# Antibody mutations against an ABM domain-containing protein

The target, an ABM domain-containing protein: MTLKQPVTHLAFIRASSGRSAELGARLRDLLEPSLRTPGCLSFTVQRSQADADLWLLSGSWQDQQAMSGYFASPTLEVFGELVQAQVVSSLDLHTFD

The starting antibody Fv, numbered sequentially along each chain: VH: QVQLQESGPGLVKPSETLSLTCTVSGFSDLFSQDHWVRQAPGKGLEWLGVILLRELTFYNTPFTSRLTISVDTSKNQFSLKLSSVTAADTAVYYCARIEPPLREHWGQGTLVTVSS VL: EIVLTQSPDFQSVTPKEKVTITCRASQSVSKYLHWYQQKPDQSPKLLIKHASTLASGIPSRFSGSGSGTDFTLTINSLEAEDAATYYCQQTFEGPRTFGQGTKLEIK

Predicted complex (target, then binder):
């Protein structure tokens, strides 16, 4: 088995025009479930100070499997709904090790 | 409408690598999840793993050292490689694409036999 | 990992009767329990998602209930075409797992 290596993600999520408060509420609802997810070391939801439509989700995980498992979990089904409802205009995900 | 088709060799020798490709016709969505599931003859369904967000992989525990799932977005394909196979890996292999919130599209399956 | 145990393993049934299949999870899966139908030589077909929601195109004689650890698939007024193997699947926690299957045959 490989040694555990902490990994981090940063997800930049842009709200569609007029939808930032709605997006923020839905993203903040992810905070507690994400922190309870096995292997989660930290998780935050923040809004850009300069751009009210831009949100950052960041998380640190004990290893790659923990992070990938989280993204495959039903906790994130809400992103599909938000995209279909055009609440989210873009998502830019970066991962780090 | 989305359709999936598995392809690859139907016979693989023990200790070699089983390699399959799933070709998807229809659109490709960043939020689509691409899964592999198998079923040994006369047995139940076994989930193998997923690739999502075009790069994040999550494998079922027994397969973490042998399984690789990858995607080729330019060809709208995703692939499975399972190394060091034995007769226990003989199964029908299915590919599936899950589109949020929960629409599923399955290939028809392909039998892979591991035999000398 | 979450183990799903189905009951019964096998049932021989008469057309037009009500059939009940159960799935018990080793720990809570909330509502993230789904039911599949698989006929011989076919890929699995989603019947019920999130415990009780009928998937698109599935006849209304199929229904699902339960949450947490105990779930039920019901077929009201069984038809001959319903002879198949039925699987529950949980997606609450990775890795995703299936029950061992319940085979229904027509008497």
């Amino acid at each position: 088995m490989t040694l555990k290596q902490p990994v981090t993600h940063l997800a930049f999520i842009r709200a569609s025009s007029g939808r930032s408060a709605e997006l923020g509420a839905r993203l903040r609802d992810l905070l507690e479930p994400s922190l309870r997810t096995p292997g989660c070391l930290s998780f935050t939801v923040q809004r850009s100070q300069a751009d009210a439509d831009l949100w950052l989700l960041s998380g640190s995980w004990q290893d790659q499997q923990a992070m990938s498992g989280y993204f495959a979990s039903p906790t994130l089904e809400v992103f599909g709904e938000l995209v279909q409802a055009q609440v989210v205009s873009s998502l830019d995900l970066h991962t780090f090790d | 409408q989305v359709q999936l088709q598995e392809s690859g060799p139907g016979l693989v020798k023990p200790s070699e690598t089983l390699s399959l490709t799933c070709t998807v016709s229809g659109f490709s969505d960043l939020f689509s999840q691409d899964h592999w599931v198998r079923q040994a003859p006369g047995k139940g369904l076994e989930w193998l793993g997923v690739i999502l967000l075009r790069e994040l992989t999550f494998y079922n525990t027994p397969f973490t050292s042998r399984l690789t799932i990858s995607v080729d977005t330019s060809k709208n394909q995703f692939s499975l490689k399972l190394s060091s196979v034995t007769a226990a890996d003989t199964a029908v292999y299915y590919c599936a694409r899950i589109e949020p919130p929960l629409r599923e599209h399955w290939g028809q399956g392909t039998l892979v036999t591991v035999s000398s | 990992e979450i183990v799903l145990t189905q009951s019964p393993d096998f049932q021989s049934v008469t057309p037009k009767e009500k059939v009940t299949i159960t799935c018990r999870a080793s720990q809570s899966v909330s509502k993230y329990l789904h039911w599949y139908q698989q006929k011989p030589d076919q890929s699995p077909k989603l019947l019920i998602k999130h415990a009780s929601t009928l998937a698109s195109g599935i006849p209304s004689r199929f229904s699902g209930s339960g949450s947490g650890t105990d779930f039920t698939l019901t077929i009201n007024s069984l038809e001959a075409e319903d002879a198949a193997t039925y699987y529950c699947q949980q997606t609450f926690e990775g890795p995703r797992t299936f029950g061992q299957g319940t085979k229904l045959e027509i008497k």

All structures and changes in binding described here were predicted, not measured.

## Heavy-chain Leu53Arg/Tyr59Phe

Heavy-chain Leu53Arg/Tyr59Phe was predicted to bind more weakly than the starting antibody, which remained the working design. Leu53 had packed against target Phe71 and Leu93, while Tyr59 only grazed target Gln65. No reliable complex emerged, perhaps because arginine brought charge into a hydrophobic patch.

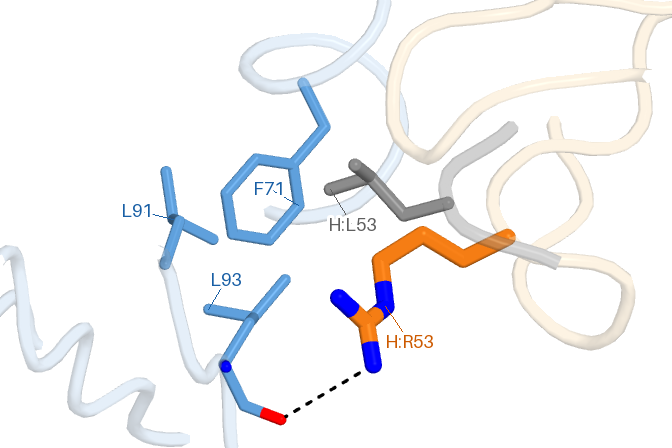
Heavy-chain Leu53Arg, old side chain gray and new orange, with target Phe71, Leu91 and Leu93 in blue. These views use one predicted model apiece and draw its polar contacts as dashes; some don't hold up in repeat predictions, and the text doesn't count them.

## Heavy-chain Leu52Met/Thr57Ser

Heavy-chain Leu52Met/Thr57Ser left predicted binding essentially unchanged and was not kept. Methionine retained leucine's contacts with target Phe71 and Ala72 and added Ser68 and Leu76, while serine preserved a backbone hydrogen bond to target Ser68. Heavy-chain Leu53 lost target Phe71, possibly offsetting the gains.

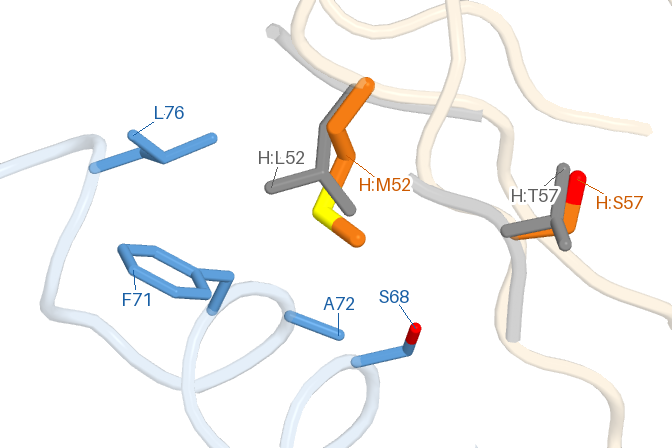
Heavy-chain Leu52Met/Thr57Ser with target Ser68, Phe71, Ala72 and Leu76.

## Heavy-chain Leu53Trp/Pro101His

The modelled interface deteriorated with heavy-chain Leu53Trp/Pro101His. Tryptophan kept target Phe71 and Leu93 and reached Leu91, and histidine packed against target Gln84, which proline had only brushed. These added contacts did not explain the decline.

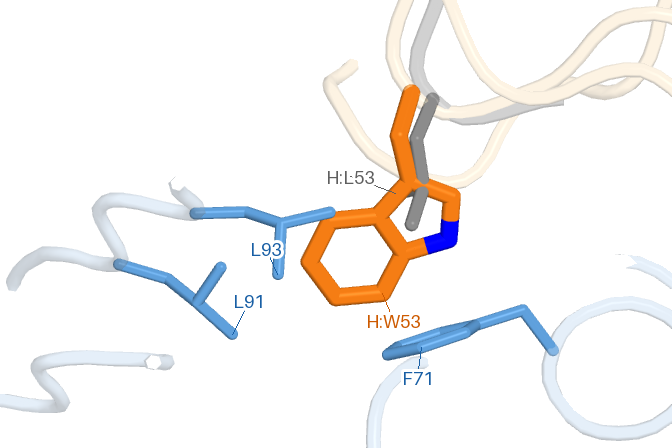
Heavy-chain Leu53Trp with target Phe71, Leu91 and Leu93.

## Heavy-chain Pro100Asn and light-chain Tyr32Phe

The design with heavy-chain Pro100Asn and light-chain Tyr32Phe was expected to be a much weaker binder. Proline had rested on target Gly80 and tyrosine on target Pro74, but the mutant could not be placed reliably. Because phenylalanine keeps the aromatic ring, losing proline's constraint on CDR-H3 seemed the likelier cause, although neither mutation was isolated.

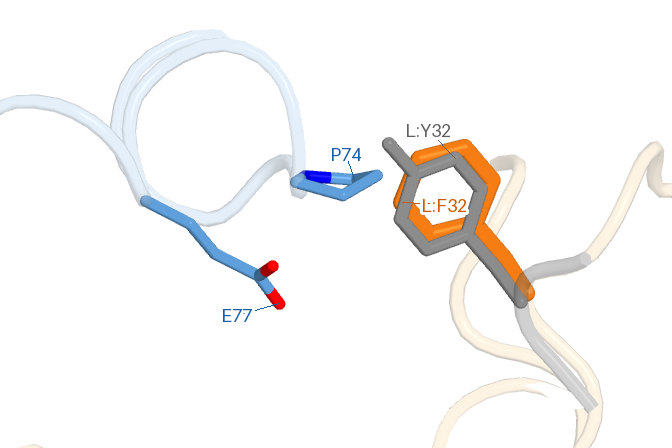
Light-chain Tyr32Phe, laid onto the earlier pose, with target Pro74 and Glu77.

## Heavy-chain Leu52Tyr/Thr57Ala

Weaker binding was predicted for heavy-chain Leu52Tyr/Thr57Ala. Tyrosine kept target Phe71 but lost Ala72, suggesting that its ring fitted this helix less well than leucine. Alanine preserved the hydrogen bond to target Ser68, which used only the antibody's backbone.

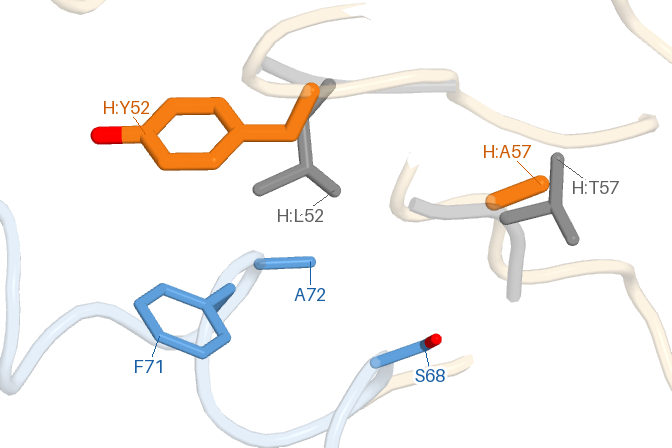
Heavy-chain Leu52Tyr/Thr57Ala with target Ser68, Phe71 and Ala72.

## Heavy-chain Leu52Met/Leu56Ala

Heavy-chain Leu52Met/Leu56Ala was predicted to bind more weakly, and its pose was uncertain. Both leucines had lain against target Phe71. Since Met52 had been tolerated earlier, shortening position 56 probably removed useful hydrophobic cover.

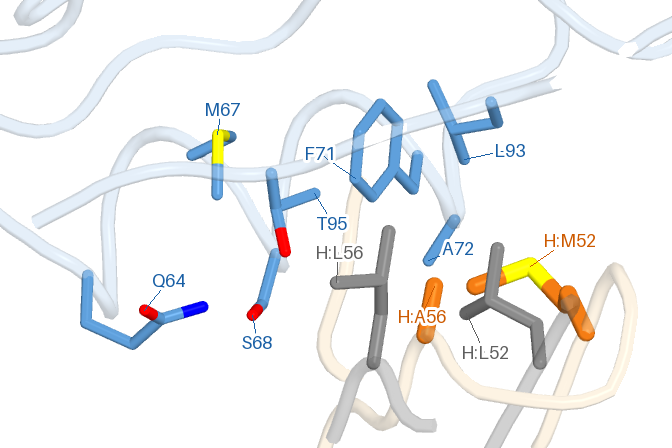
Heavy-chain Leu52Met/Leu56Ala with target Ser68, Phe71, Ala72 and Leu93.

## Heavy-chain Leu56Ile and light-chain Glu93Thr

With heavy-chain Leu56Ile and light-chain Glu93Thr, the modelled interface improved, and this became the working design. Isoleucine kept target Phe71 and added Ser68, while heavy-chain Phe58 gained target Ala72. Threonine grazed target Pro38, where glutamate had made no steady contact. Either a closer fit from isoleucine's branching or removal of the charge could have helped.

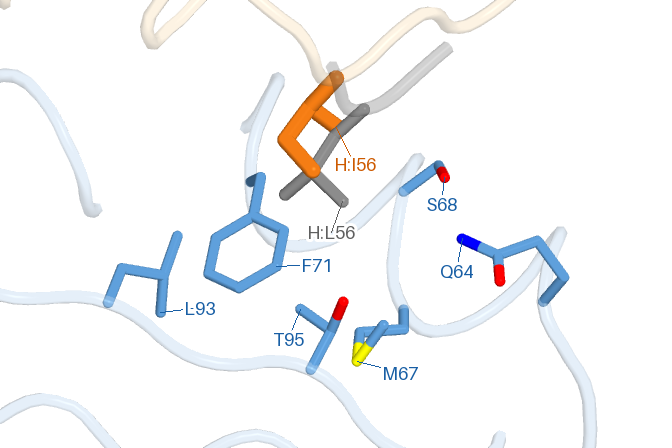
Heavy-chain Leu56Ile with target Ser68, Phe71 and Leu93.

## Heavy-chain Leu52Glu/Phe58Arg/Pro100Ile

Heavy-chain Leu52Glu/Phe58Arg/Pro100Ile was expected to be a far weaker binder than the new working design, and gave no dependable complex. Leu52 and Phe58 had together covered target Gln65, Ser68, Gly69, Phe71 and Ala72. Pro100 had touched target Gly80 and hydrogen-bonded to Gln84 through its backbone. Burying two charges and reshaping the loop were both plausible costs.

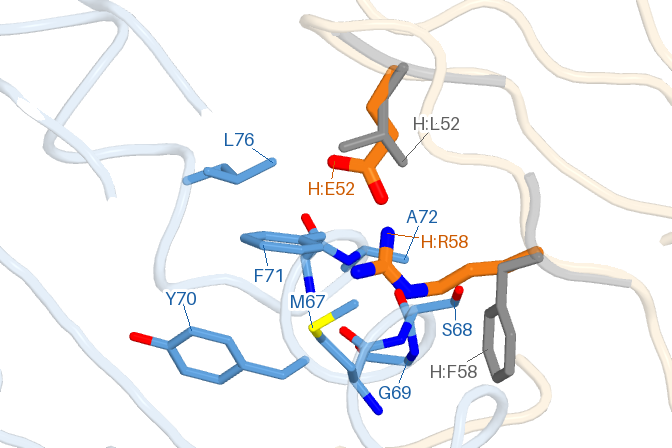
Heavy-chain Leu52Glu/Phe58Arg, laid onto the earlier pose, with target Ser68, Gly69, Phe71 and Ala72.

## Heavy-chain Phe58Thr/Pro101Gly

Heavy-chain Phe58Thr/Pro101Gly made the modelled interface deteriorate sharply, leaving the pose unresolved. Threonine was probably too small to replace a ring spanning target Gln65, Ser68, Gly69 and Ala72. Pro101 had hardly touched the target, but glycine may have loosened CDR-H3.

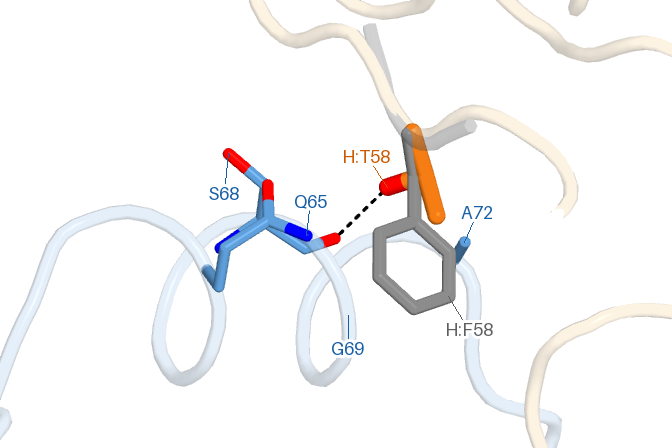
Heavy-chain Phe58Thr with target Gln65, Ser68, Gly69 and Ala72.

## Heavy-chain Asp29Leu/Pro100Gly

Much weaker binding was predicted for heavy-chain Asp29Leu/Pro100Gly. Leucine packed against target Gln84, which aspartate had only skimmed, but glycine lost both proline's contact with target Gly80 and its hydrogen bond to Gln84. Heavy-chain Leu30 and Leu52 also lost target Leu91 and Ala72, respectively, suggesting a wider shift in the interface.

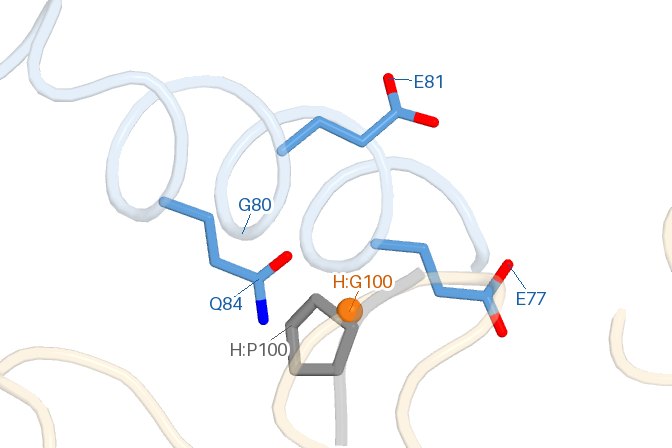
Heavy-chain Pro100Gly with target Glu77, Gly80, Glu81 and Gln84.

## Heavy-chain Phe31Glu/Glu55Asp/Phe58His

Heavy-chain Phe31Glu/Glu55Asp/Phe58His was predicted to bind more tightly and became the working design. Histidine kept phenylalanine's packing and added hydrogen bonds to target Ser68 and the Gly69 backbone, so a polar ring appeared to suit this helix face. Position 31 traded packing on target Phe79, Gly80, Val83 and Leu91 for packing and a hydrogen bond with Gln84. Position 55 made no steady contact before or after.

Elsewhere, heavy-chain Leu30 gained target Phe79, heavy-chain Ile56 gained target Leu93, and the heavy-chain Tyr59 backbone bonded to target Gln65. No single mutation could be credited.

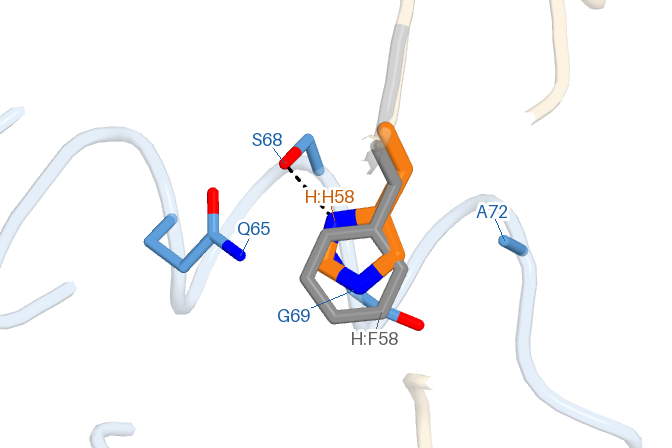
Heavy-chain Phe58His with target Gln65, Ser68, Gly69 and Ala72.

## Heavy-chain Leu30Tyr/Pro100Gly

Heavy-chain Leu30Tyr/Pro100Gly was expected to be a much weaker binder, with no trustworthy pose. Tyrosine may have been too bulky for leucine's place among target Phe79, Val83 and Leu91. However, Pro100Gly had already accompanied a large decline and may again have disrupted the backbone bond to target Gln84.

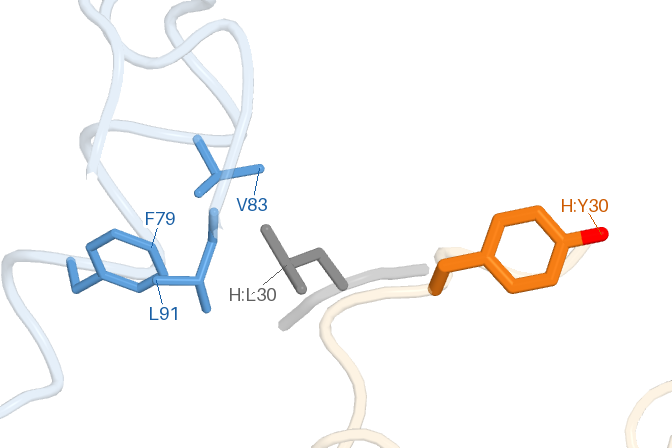
Heavy-chain Leu30Tyr, laid onto the earlier pose, with target Phe79, Val83 and Leu91.

## Heavy-chain Ile56Trp and light-chain Tyr32Ile/His50Arg

The modelled interface deteriorated greatly with heavy-chain Ile56Trp and light-chain Tyr32Ile/His50Arg, and new contacts could not be assigned. Tryptophan may have crowded isoleucine's site at target Ser68, Phe71 and Leu93. The light-chain mutations also replaced the ring against target Pro74 and the hydrogen-bond partner of target Glu77.

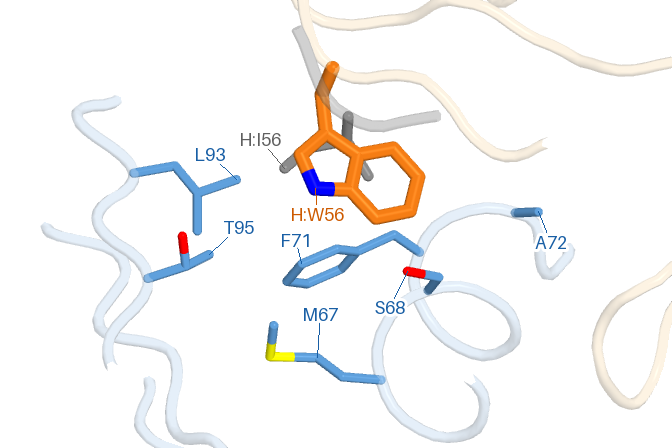
Heavy-chain Ile56Trp with target Ser68, Phe71 and Leu93.

## Heavy-chain Asp34Tyr and light-chain Pro95His

The design with heavy-chain Asp34Tyr and light-chain Pro95His was expected to be a stronger binder and became the working design. Neither position contacted the target steadily, before or after. Heavy-chain Glu31 gained target Val83 but lost its hydrogen bond to Gln84. Heavy-chain Leu30 lost target Phe79, and heavy-chain Tyr59 lost its bond to target Gln65. The contacts did not explain the improvement, which may have come indirectly through loop support.

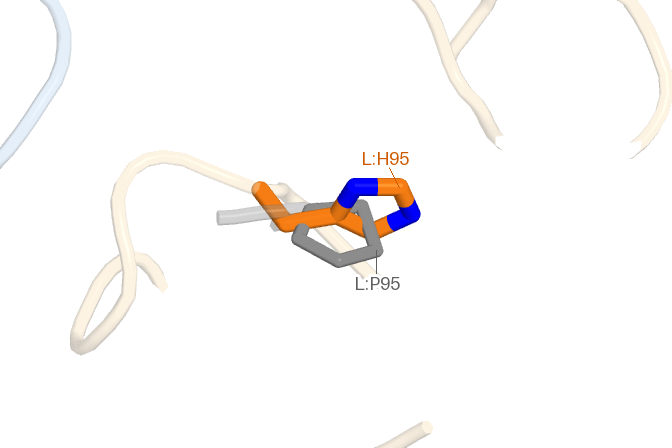
Light-chain Pro95His, with no target residue close enough to be drawn.

## Light-chain Tyr32Ala/His50Leu/Gly94Ala

Light-chain Tyr32Ala/His50Leu/Gly94Ala was predicted to bind far more weakly, and its placement was unclear. The mutations removed the ring on target Pro74 and the side chain that hydrogen-bonded to target Glu77. They also added a methyl group where glycine had skirted target Gly69, Ala72 and Ser73. Any of these could have contributed.

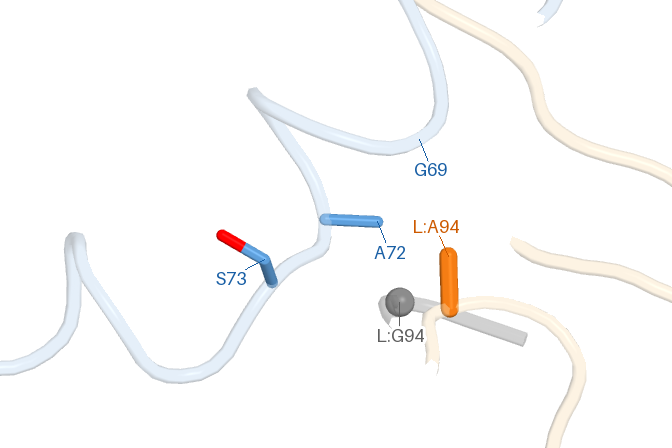
Light-chain Gly94Ala with target Gly69, Ala72 and Ser73.

## Heavy-chain Glu31Asp/Thr57Gln

Predicted binding held about steady with heavy-chain Glu31Asp/Thr57Gln, which was not carried forward. Aspartate kept target Val83 and added Gln84, while glutamine lost threonine's backbone bond to target Ser68 and only brushed it. The effects may have been small or may have cancelled.

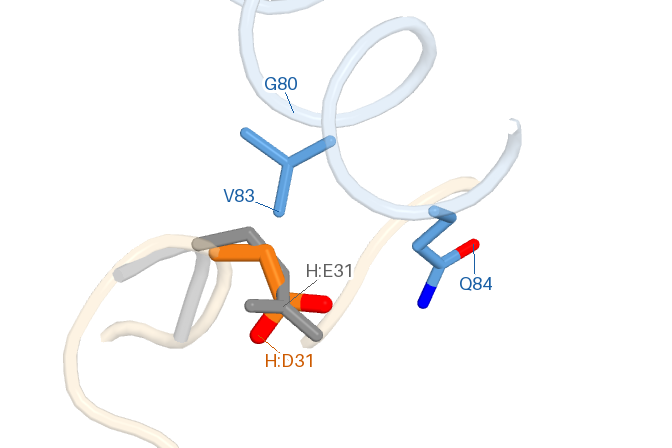
Heavy-chain Glu31Asp with target Gly80, Val83 and Gln84.

## Heavy-chain Ile56Gln and light-chain Gly94Gln

Far weaker binding was predicted for heavy-chain Ile56Gln with light-chain Gly94Gln, and no reliable complex was obtained. A polar amide probably suited target Phe71 and Leu93 less well than isoleucine. Glycine's position beside target Gly69, Ala72 and Ser73 may also have lacked room for glutamine.

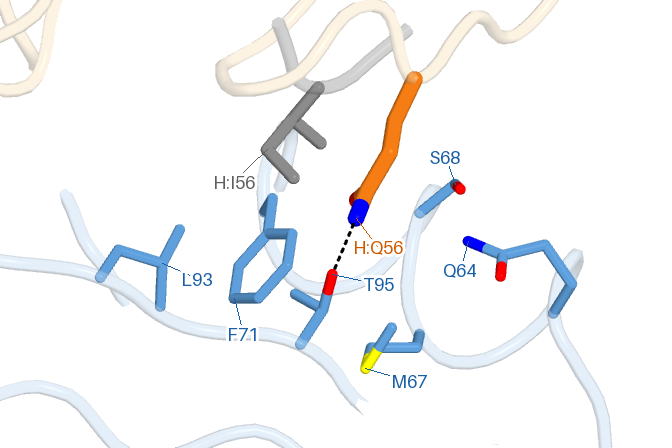
Heavy-chain Ile56Gln with target Ser68, Phe71 and Leu93.

## The final design and what the predictions favored

The best design carried heavy-chain Phe31Glu/Asp34Tyr/Glu55Asp/Leu56Ile/Phe58His and light-chain Glu93Thr/Pro95His, and was predicted to bind far more tightly than the starting antibody.

Its sequence: VH: QVQLQESGPGLVKPSETLSLTCTVSGFSDLESQYHWVRQAPGKGLEWLGVILLRDITHYNTPFTSRLTISVDTSKNQFSLKLSSVTAADTAVYYCARIEPPLREHWGQGTLVTVSS VL: EIVLTQSPDFQSVTPKEKVTITCRASQSVSKYLHWYQQKPDQSPKLLIKHASTLASGIPSRFSGSGSGTDFTLTINSLEAEDAATYYCQQTFTGHRTFGQGTKLEIK

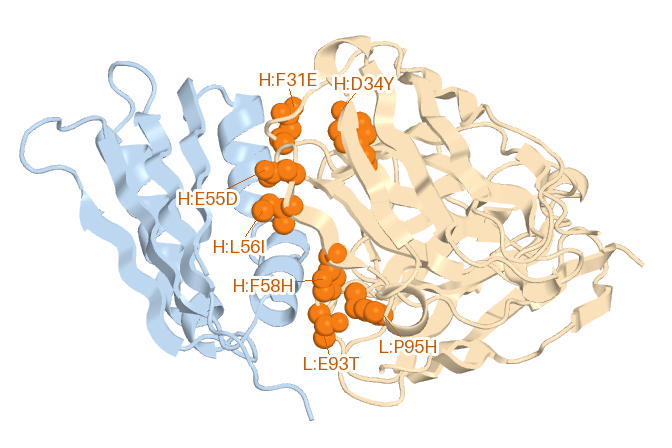
The final complex, target pale blue and antibody pale orange, with side chains that differ from the start as orange spheres.

The predictions favored medium-sized aliphatic residues around target Phe71 and Leu93, supplied by heavy-chain Leu52, Leu53 and Ile56, with heavy-chain Leu30 on target Val83 and Leu91. They favored a ring at heavy-chain 58, where histidine both packed and hydrogen-bonded at target Ser68 and Gly69. Heavy-chain 31 accepted either acidic residue, and heavy-chain 57 appeared tolerant.

They also favored keeping heavy-chain Pro100 by target Glu77 and Gln84, light-chain Tyr32 on target Pro74, light-chain His50 bonded to target Glu77, and glycine at light-chain 94. Every design replacing one of these was predicted to bind much more weakly, though always alongside other mutations.

With the same caveat, the predictions argued against charge or large aromatics at heavy-chain 52 and 53, and against small, polar or bulky residues at heavy-chain 56. Extra contacts alone were a poor guide to predicted binding.